# Designing a minibinder for an Aquificota protein

The target is a pyridoxamine 5'-phosphate oxidase putative domain-containing protein from Aquificota.

Target sequence: MLPKDVIDLMKNLGVFPVVIGTVDAQANQHITFITWIYPVNENTLRFAVSSKAKTSENIRETGKVAIQIFAPDKSLTCYGNAKEIISKIEGVPFDVSVFELKIDKVENSLFPGSTITGTIPFAHTGKILKMAELDEKVMSAVRGE

Starting binder sequence: SPPRREFARAVPEYQELVKAEKIDGVLAAMSRGELERFIAKLDRLQAEAVVLYDRVVAEGGSGDEIILRQRELRLVIRVKMKVQKLLAQ

In silico complex, binder last:
């Protein structure tokens, strides 16, 4: 189950960089980077992905997801099955789908004697108002608002 | 740092209002006139947040400072979107 301090951190930052792994029906792996993710509770993550991304295709096909979270003193891998809960978010300029992951297992990969000192650093390099508006439109749908 | 401190003083009461369970109750209690006045305040805070972000980037601010200014701007936009939704009803 996700620790409360990680849940609180993810909620406080609003968008949160994670690595996500999926597989297709032939067991071909796909790994990518997403930021539109929200911890509904200790066992449930919601996230948004472009509707046409390989990640989205793989989830619709197999449901298998692994999400890697880096946070202060945490290196957590969340394994589980995800399903599509919104096929297309309204009011955004491209097709974005929302998925919900039910977490079956959380593994801590920190080896004794090492720590993670922060989150994955992330910043928008384009027009900040437009990018922040997009983030909030997507995250509003992700949070179920 | 001075940019972070100045913006924090401009936004502190707003940041406390953005706590999810409290802000929805506060907004639901507002009249239409109160919501319209609040949107005007949120527009000013949004403009200030953009200015602070642009200044931090131009001055070569740290990743942490940039993350802070983005977070503050997203919080303002989130509340503004909630107010706009209520006004559209």
């Amino acid at each position: 189950m996700l620790p409360k301090d990680v849940i609180d951190l993810m909620k406080n930052l609003g968008v949160f960089p994670v690595v996500i792994g999926t597989v297709d029906a032939q067991a071909n792996q796909h790994i990518t980077f997403i930021t539109w993710i929200y911890p509904v509770n200790e066992n449930t993550l919601r996230f948004a992905v472009s509707s046409k991304a390989k990640t989205s295709e793989n989830i619709r096909e197999t449901g298998k997801v692994a999400i890697q979270i880096f946070a202060p003193d945490k290196s957590l891998t969340c394994y589980g099955n995800a399903k599509e809960i919104i096929s297309k978010i309204e009011g955004v300029p491209f097709d974005v789908s929302v998925f919900e992951l039910k977490i079956d297992k959380v593994e801590n990969s920190l080896f004794p004697g090492s720590t993670i000192t922060g989150t994955i650093p992330f910043a928008h390099t384009g027009k900040i108002l437009k990018m922040a508006e997009l983030d909030e439109k997507v995250m509003s749908a992700v949070r179920g608002e | 740092s001075p940019p972070r401190r100045e913006f924090a003083r401009a936004v502190p009461e707003y940041q406390e209002l953005v706590k999810a369970e409290k802000i929805d109750g506060v907004l639901a209690a507002m009249s239409r006139g109160e919501l319209e006045r609040f949107i005007a305040k949120l527009d000013r805070l949004q403009a200030e947040a953009v200015v602070l972000y642009d200044r931090v980037v131009a001055e070569g601010g740290s990743g942490d400072e940039i993350i802070l200014r983005q977070r503050e701007l997203r919080l303002v936009i989130r509340v503004k979107m909630k107010v706009q939704k209520l006004l559209a009803q």

Nothing here is measured: all structures and effects on binding are computed predictions.

## Helix 4 and its neighbor, helix 3

Problem: In the starting design, our first baseline, binder R74 on helix 4 forms a salt bridge with target D135 and hydrogen-bonds to the L13 backbone. Binder I77 rests against target A132, E133 and E136. Would swapping in R74K and I77D be an upgrade for binding?

Solution: No, a large predicted downgrade. The candidate cannot be placed reliably on the target. Aspartate may be repelled by the glutamates, though either replacement could be responsible.

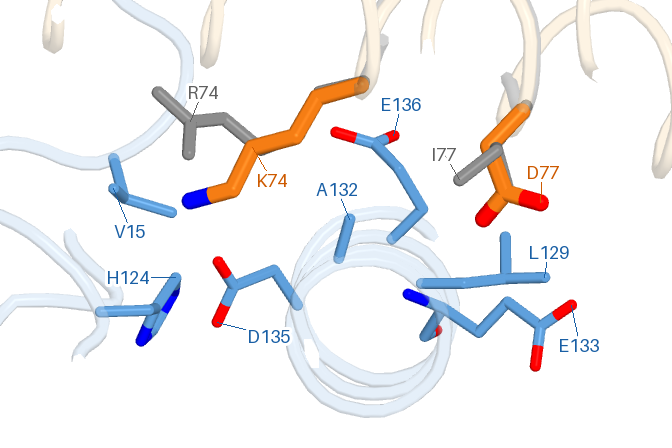
R74K and I77D overlaid on the baseline pose, with old side chains gray, new ones orange, and target residues including A132, D135 and E136 blue. Dashes in these pictures mark polar contacts in a single prediction; some don't hold up in repeat predictions, and the text doesn't count them.

Problem: Binder Y53, on helix 3, touches target I128 and hydrogen-bonds to the H124 backbone, while binder I77 covers target A132. Does Y53L with I77K reduce binding?

Solution: Yes, predicted binding falls sharply. No dependable bound arrangement emerges. Leucine lacks tyrosine's hydroxyl, and lysine may fit poorly over alanine despite the acids nearby.

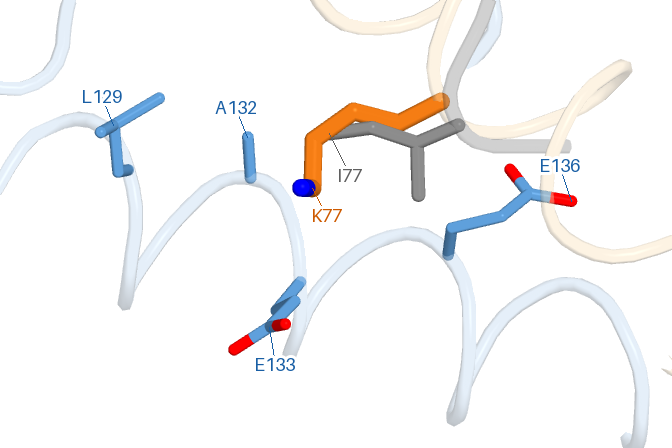
I77K beside target L129, A132, E133 and E136.

Problem: Binder I77 lies against the target helix carrying A132, and binder K82, farther along helix 4, pairs with target E145. Can you say whether I77N with K82N raises binding?

Solution: It doesn't; it greatly lowers modelled binding, and the new contacts are uncertain. Every polar replacement of I77 fares badly, suggesting a need for hydrophobic bulk, although none is tested alone.

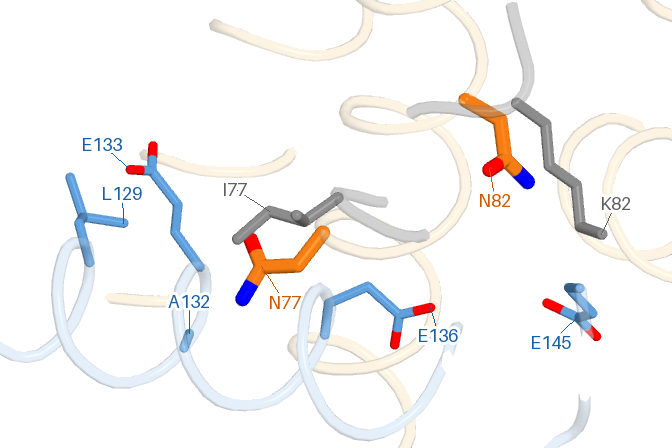
I77N and K82N with target A132, E133, E136 and E145.

Problem: On helix 4, binder Q70 hydrogen-bonds to the target backbone at F122 and H124, and binder L73 nestles among target I128, L129 and A132. Would binding be better or worse after Q70L and L73W?

Solution: Far worse, by prediction. L70 touches only I128, while W73 contacts L129 and bonds to its backbone. The binder shifts, and its Y53 and R71 lose their hydrogen bonds to the target. Tryptophan may be too bulky, and leucine cannot reproduce glutamine's polar contacts.

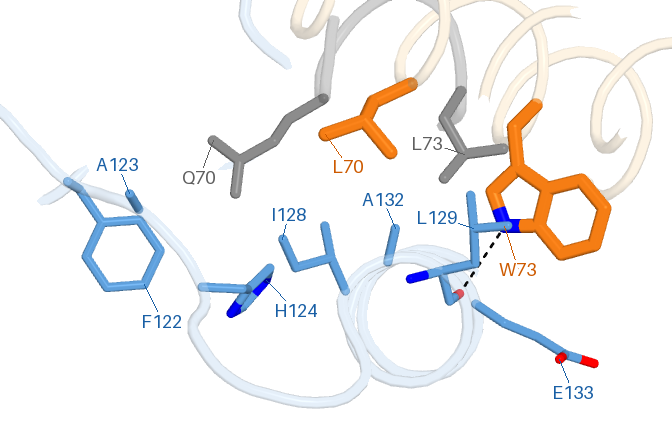
Q70L and L73W with target F122, H124, I128 and L129.

Problem: Binder Y53 meets target H124 and I128, and binder I66, early in helix 4, leans on target A123. Does a candidate with Y53R and I66R gain or lose affinity?

Solution: It is expected to lose a great deal. Its placement is unresolved, but long, charged side chains plausibly suit the nonpolar A123 and I128 poorly.

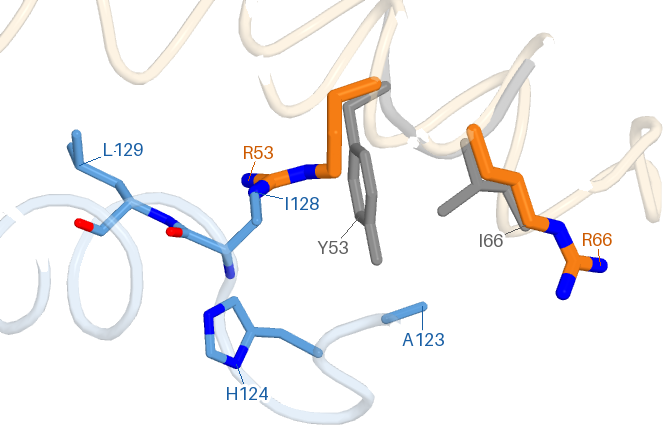
Y53R and I66R overlaid on the baseline pose, with target A123, H124, I128 and L129.

## Helix 3 and the target loop around F122

Problem: Binder I39, on helix 3, has no lasting contact with the target. Compared with the baseline, does I39V improve binding?

Solution: No, computed binding is on a par, so I39 stays. Valine also makes no stable contact, which probably explains the tolerance. Binder Q70 loses its contact with target I128 at no apparent cost.

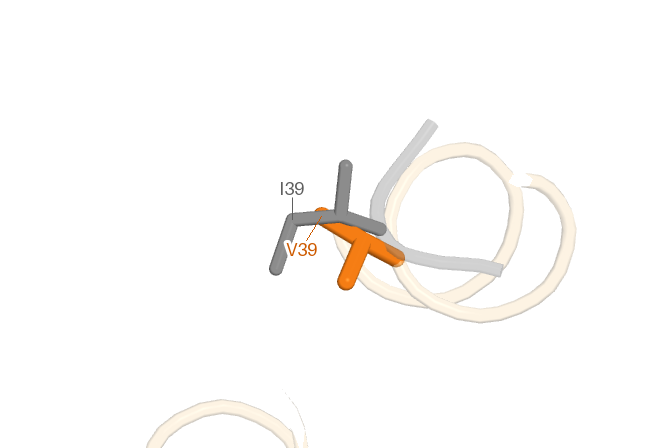
I39V, with no target residue near enough to show.

Problem: Binder I67, on helix 4, just grazes target L13 and F122. Suppose someone swaps in I67R. Is that an upgrade?

Solution: No, a predicted downgrade. Arginine only brushes F122. Binder Q70 loses its bond to the F122 backbone, and binder R71 stops resting against target N12. A charge may be unwelcome beside these hydrophobic residues.

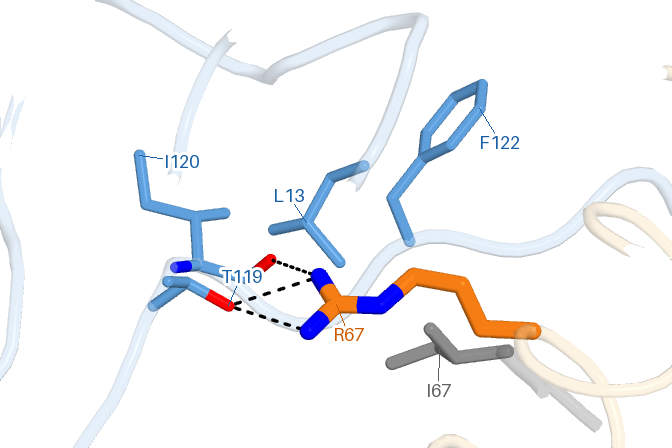
I67R near target L13, T119, I120 and F122.

Problem: Binder Q46, on helix 3, sits against target L129. Does Q46M reduce binding?

Solution: No, it greatly increases predicted binding, and this candidate becomes the baseline. M46 only skims target L129 and E133, but binder V50 now meets L129, and binder K85 hydrogen-bonds to target S140 and the E145 backbone. Binder Q70 loses its bond to target F122, and binder R71 lets go of target N12. A less polar residue near L129 may help the helices settle, though methionine's own contacts do not explain the gain.

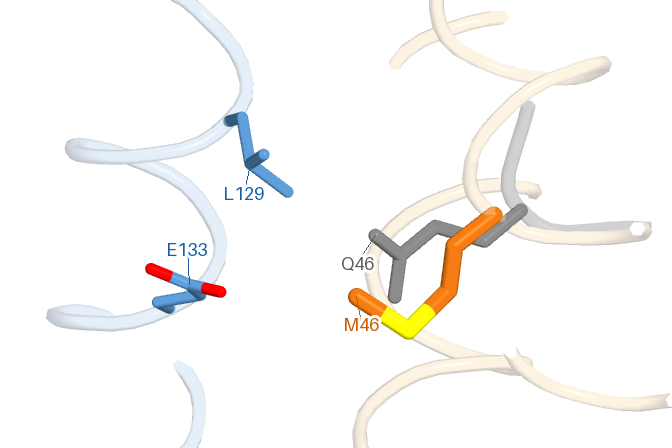
Q46M beside target L129 and E133.

Problem: In this baseline, binder I67 presses against target P121 and F122. Does I67M raise binding?

Solution: It doesn't; modelled binding is flat, and I67 is retained. Methionine keeps the P121 contact, and binder Q70 regains its bond to the F122 backbone. Another nonpolar side chain seems to serve equally well.

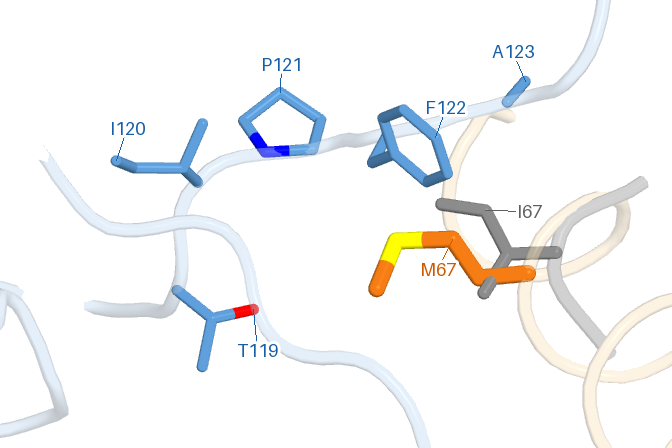
I67M with target P121, F122 and A123.

## Around target H124 and I128, and positions farther out

Problem: Binder Q70 touches target A123, H124 and I128, bonding to the H124 backbone. Binder R74 bridges to target D135 and bonds to the L13 backbone. Would the binder bind better or worse after Q70F and R74K?

Solution: Much worse, the prediction suggests. F70 reaches target G14, V15, H124, I128, A132 and D135 but forms no hydrogen bond. K74 keeps the D135 bridge and bonds to the G14 backbone, yet approaches the positive target R143. Binder K82 loses its bridge to target E145. Broader packing apparently cannot offset the disturbed polar contacts.

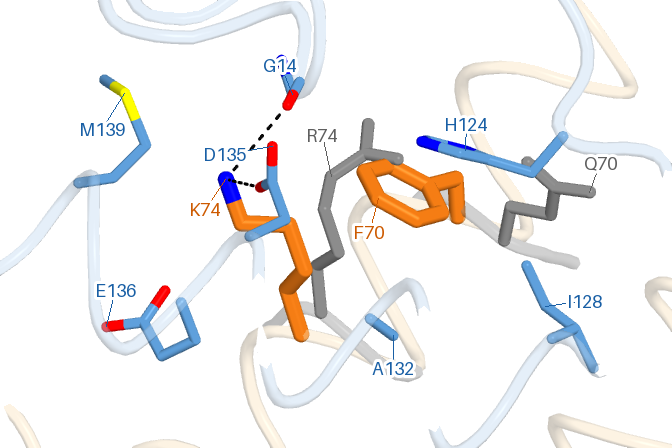
Q70F and R74K with target G14, H124, I128, D135 and E136.

Problem: Binder V11, on helix 1, makes no persistent target contact, while binder Y53 now simply lies against target I128. Does the candidate with V11I and Y53H gain or lose affinity?

Solution: It gains predicted affinity, and both replacements enter the baseline. H53 still touches I128, I11 stays off the target, and binder R74 loses its bond to target L13. These contacts leave the gain unexplained, and neither replacement can be credited alone.

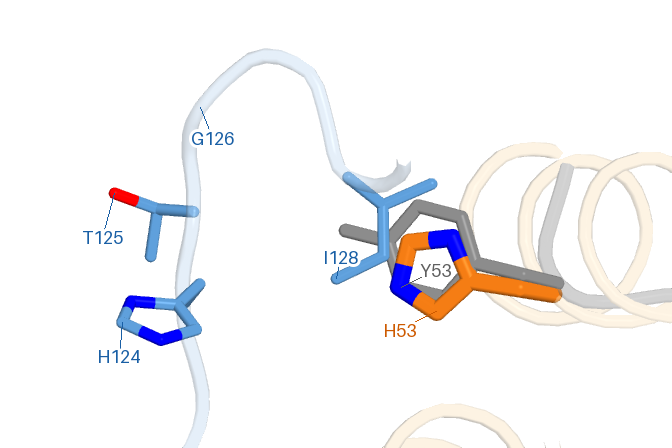
Y53H beside target H124, T125, G126 and I128.

Problem: Neither binder I39 on helix 3 nor binder E65 on helix 4 engages the target consistently. Could you tell whether I39V with E65A improves on the baseline?

Solution: No, expected binding is comparable, and neither is kept. The new residues also stay clear of the target, which likely explains the indifference.

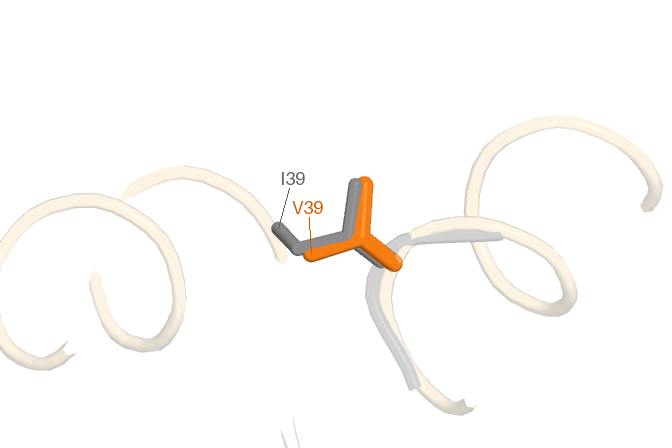
I39V, with no target residue within drawing range.

Problem: Binder H53 contacts target I128, and binder I67 contacts target P121 and F122. Would swapping in H53F and I67E be an upgrade?

Solution: No, a computed downgrade. F53 holds on to I128, but E67 makes only glancing contact with target L13 and F122. Binder Q70 and R74 regain bonds to the F122 and L13 backbones, but Q70 loses its packing against target H124, and R74 its bridge to target D135. As with I67R, charge at 67 may be the trouble, though H53F could contribute.

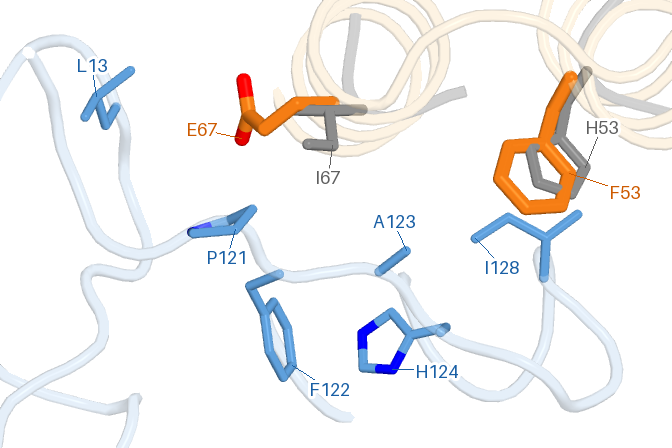
H53F and I67E with target L13, P121, F122 and I128.

Problem: Binder V51, on helix 3, has no regular target partner, whereas binder I67 rests on target P121 and F122. Does V51R with I67A reduce binding?

Solution: No, predicted binding holds, and the baseline is unchanged. R51 finds no partner, and A67 lightly brushes target F122 and A123. Binder R74 trades its bridge to target D135 for a bond to the L13 backbone, and binder Q70 leaves target I128. Size at 67 seems to matter less than staying uncharged.

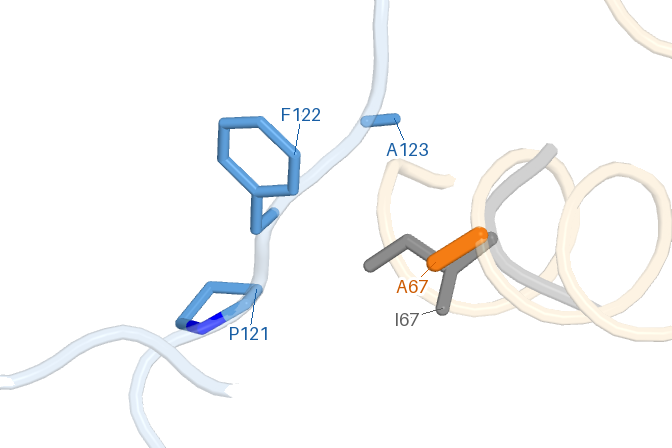
I67A near target P121, F122 and A123.

## The middle of helix 4 and its surroundings

Problem: Binder L73 fits against target I128, L129 and A132. Can you say whether L73D raises binding?

Solution: It doesn't; modelled binding drops steeply. Aspartate scarcely reaches I128 and A132, and binder K85 loses its bond to the target's E145 backbone. Burying a carboxylate on this hydrophobic patch probably strips it of water without supplying a partner.

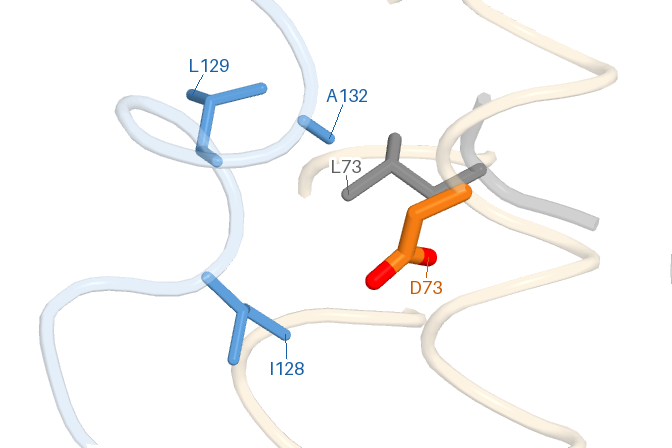
L73D facing target I128, L129 and A132.

Problem: Binder R74 lies along target V15, A132, D135 and E136, forming a salt bridge with D135. Would binding be better or worse after R74E?

Solution: Far worse, according to the prediction. Glutamate still touches A132, D135 and E136, but loses V15 and the bridge. Repulsion from the two target acids is the likely cause.

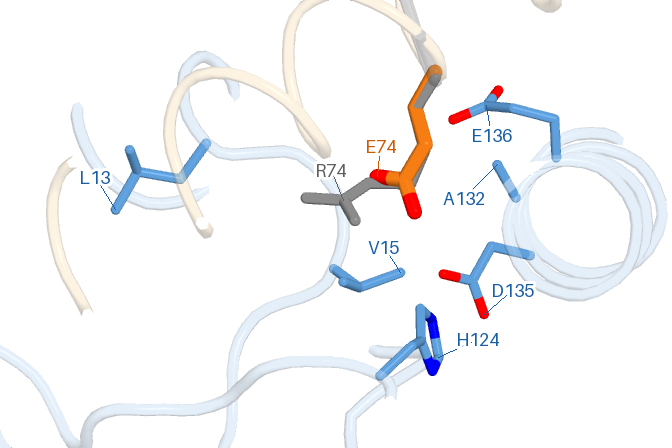
R74E with target V15, A132, D135 and E136.

Problem: Binder D54, on helix 3, grazes target I128, and binder R71, on helix 4, leans on target L13. Does the candidate with D54S and R71Y gain or lose affinity?

Solution: It suffers a large loss of computed affinity. S54 has no stable target contact, while Y71 meets target N12 and L13. Binder R74 regains its bond to L13, but binder I67 and Q70 lose target F122 and I128, respectively. The rigid ring may unsettle neighboring contacts, though the two replacements cannot be separated.

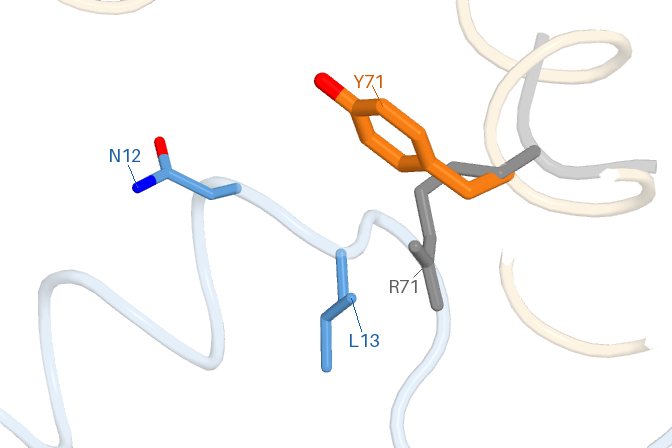
R71Y beside target N12 and L13.

## The whole interface

The best design carries V11I, Q46M and Y53H. It is predicted to bind far better than the start, with a confidently modelled interface.

Its sequence: SPPRREFARAIPEYQELVKAEKIDGVLAAMSRGELERFIAKLDRLMAEAVVLHDRVVAEGGSGDEIILRQRELRLVIRVKMKVQKLLAQ

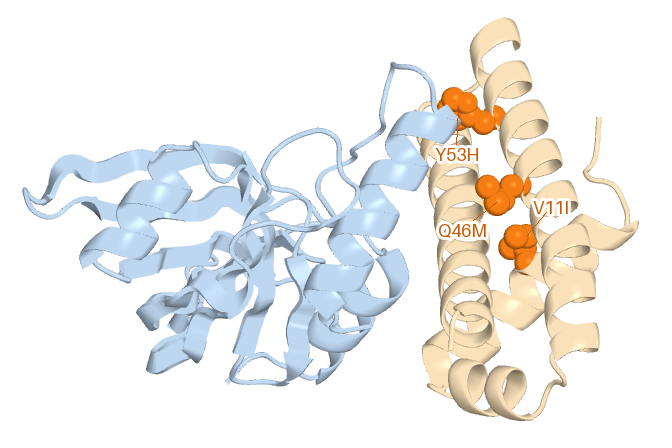
The final complex, with the target pale blue, the binder pale orange, and side chains that differ from the start as orange spheres.

The predictions favor a binder whose helix 4 carries the interface with medium-sized hydrophobic side chains: L73 against target I128, L129 and A132, and I77 against target A132, E133 and E136. Around these, they favor Q70 bonding to the target's H124 backbone, R74 beside target D135, and R78, K82 and K85 reaching target E145. On helix 3, they favor methionine at 46, with V50 against target I128 and L129. Histidine at 53 is favored in combination with I11 on helix 1. Binder position 67 appears to accept nonpolar side chains of varied size.

The predictions disfavor acids at binder positions 73 and 74, and charge at 67. On the weaker evidence of paired replacements, they also disfavor polar or charged residues at 77, hydrophobic ones at 70, tryptophan at 73, lysine at 74 and tyrosine at 71.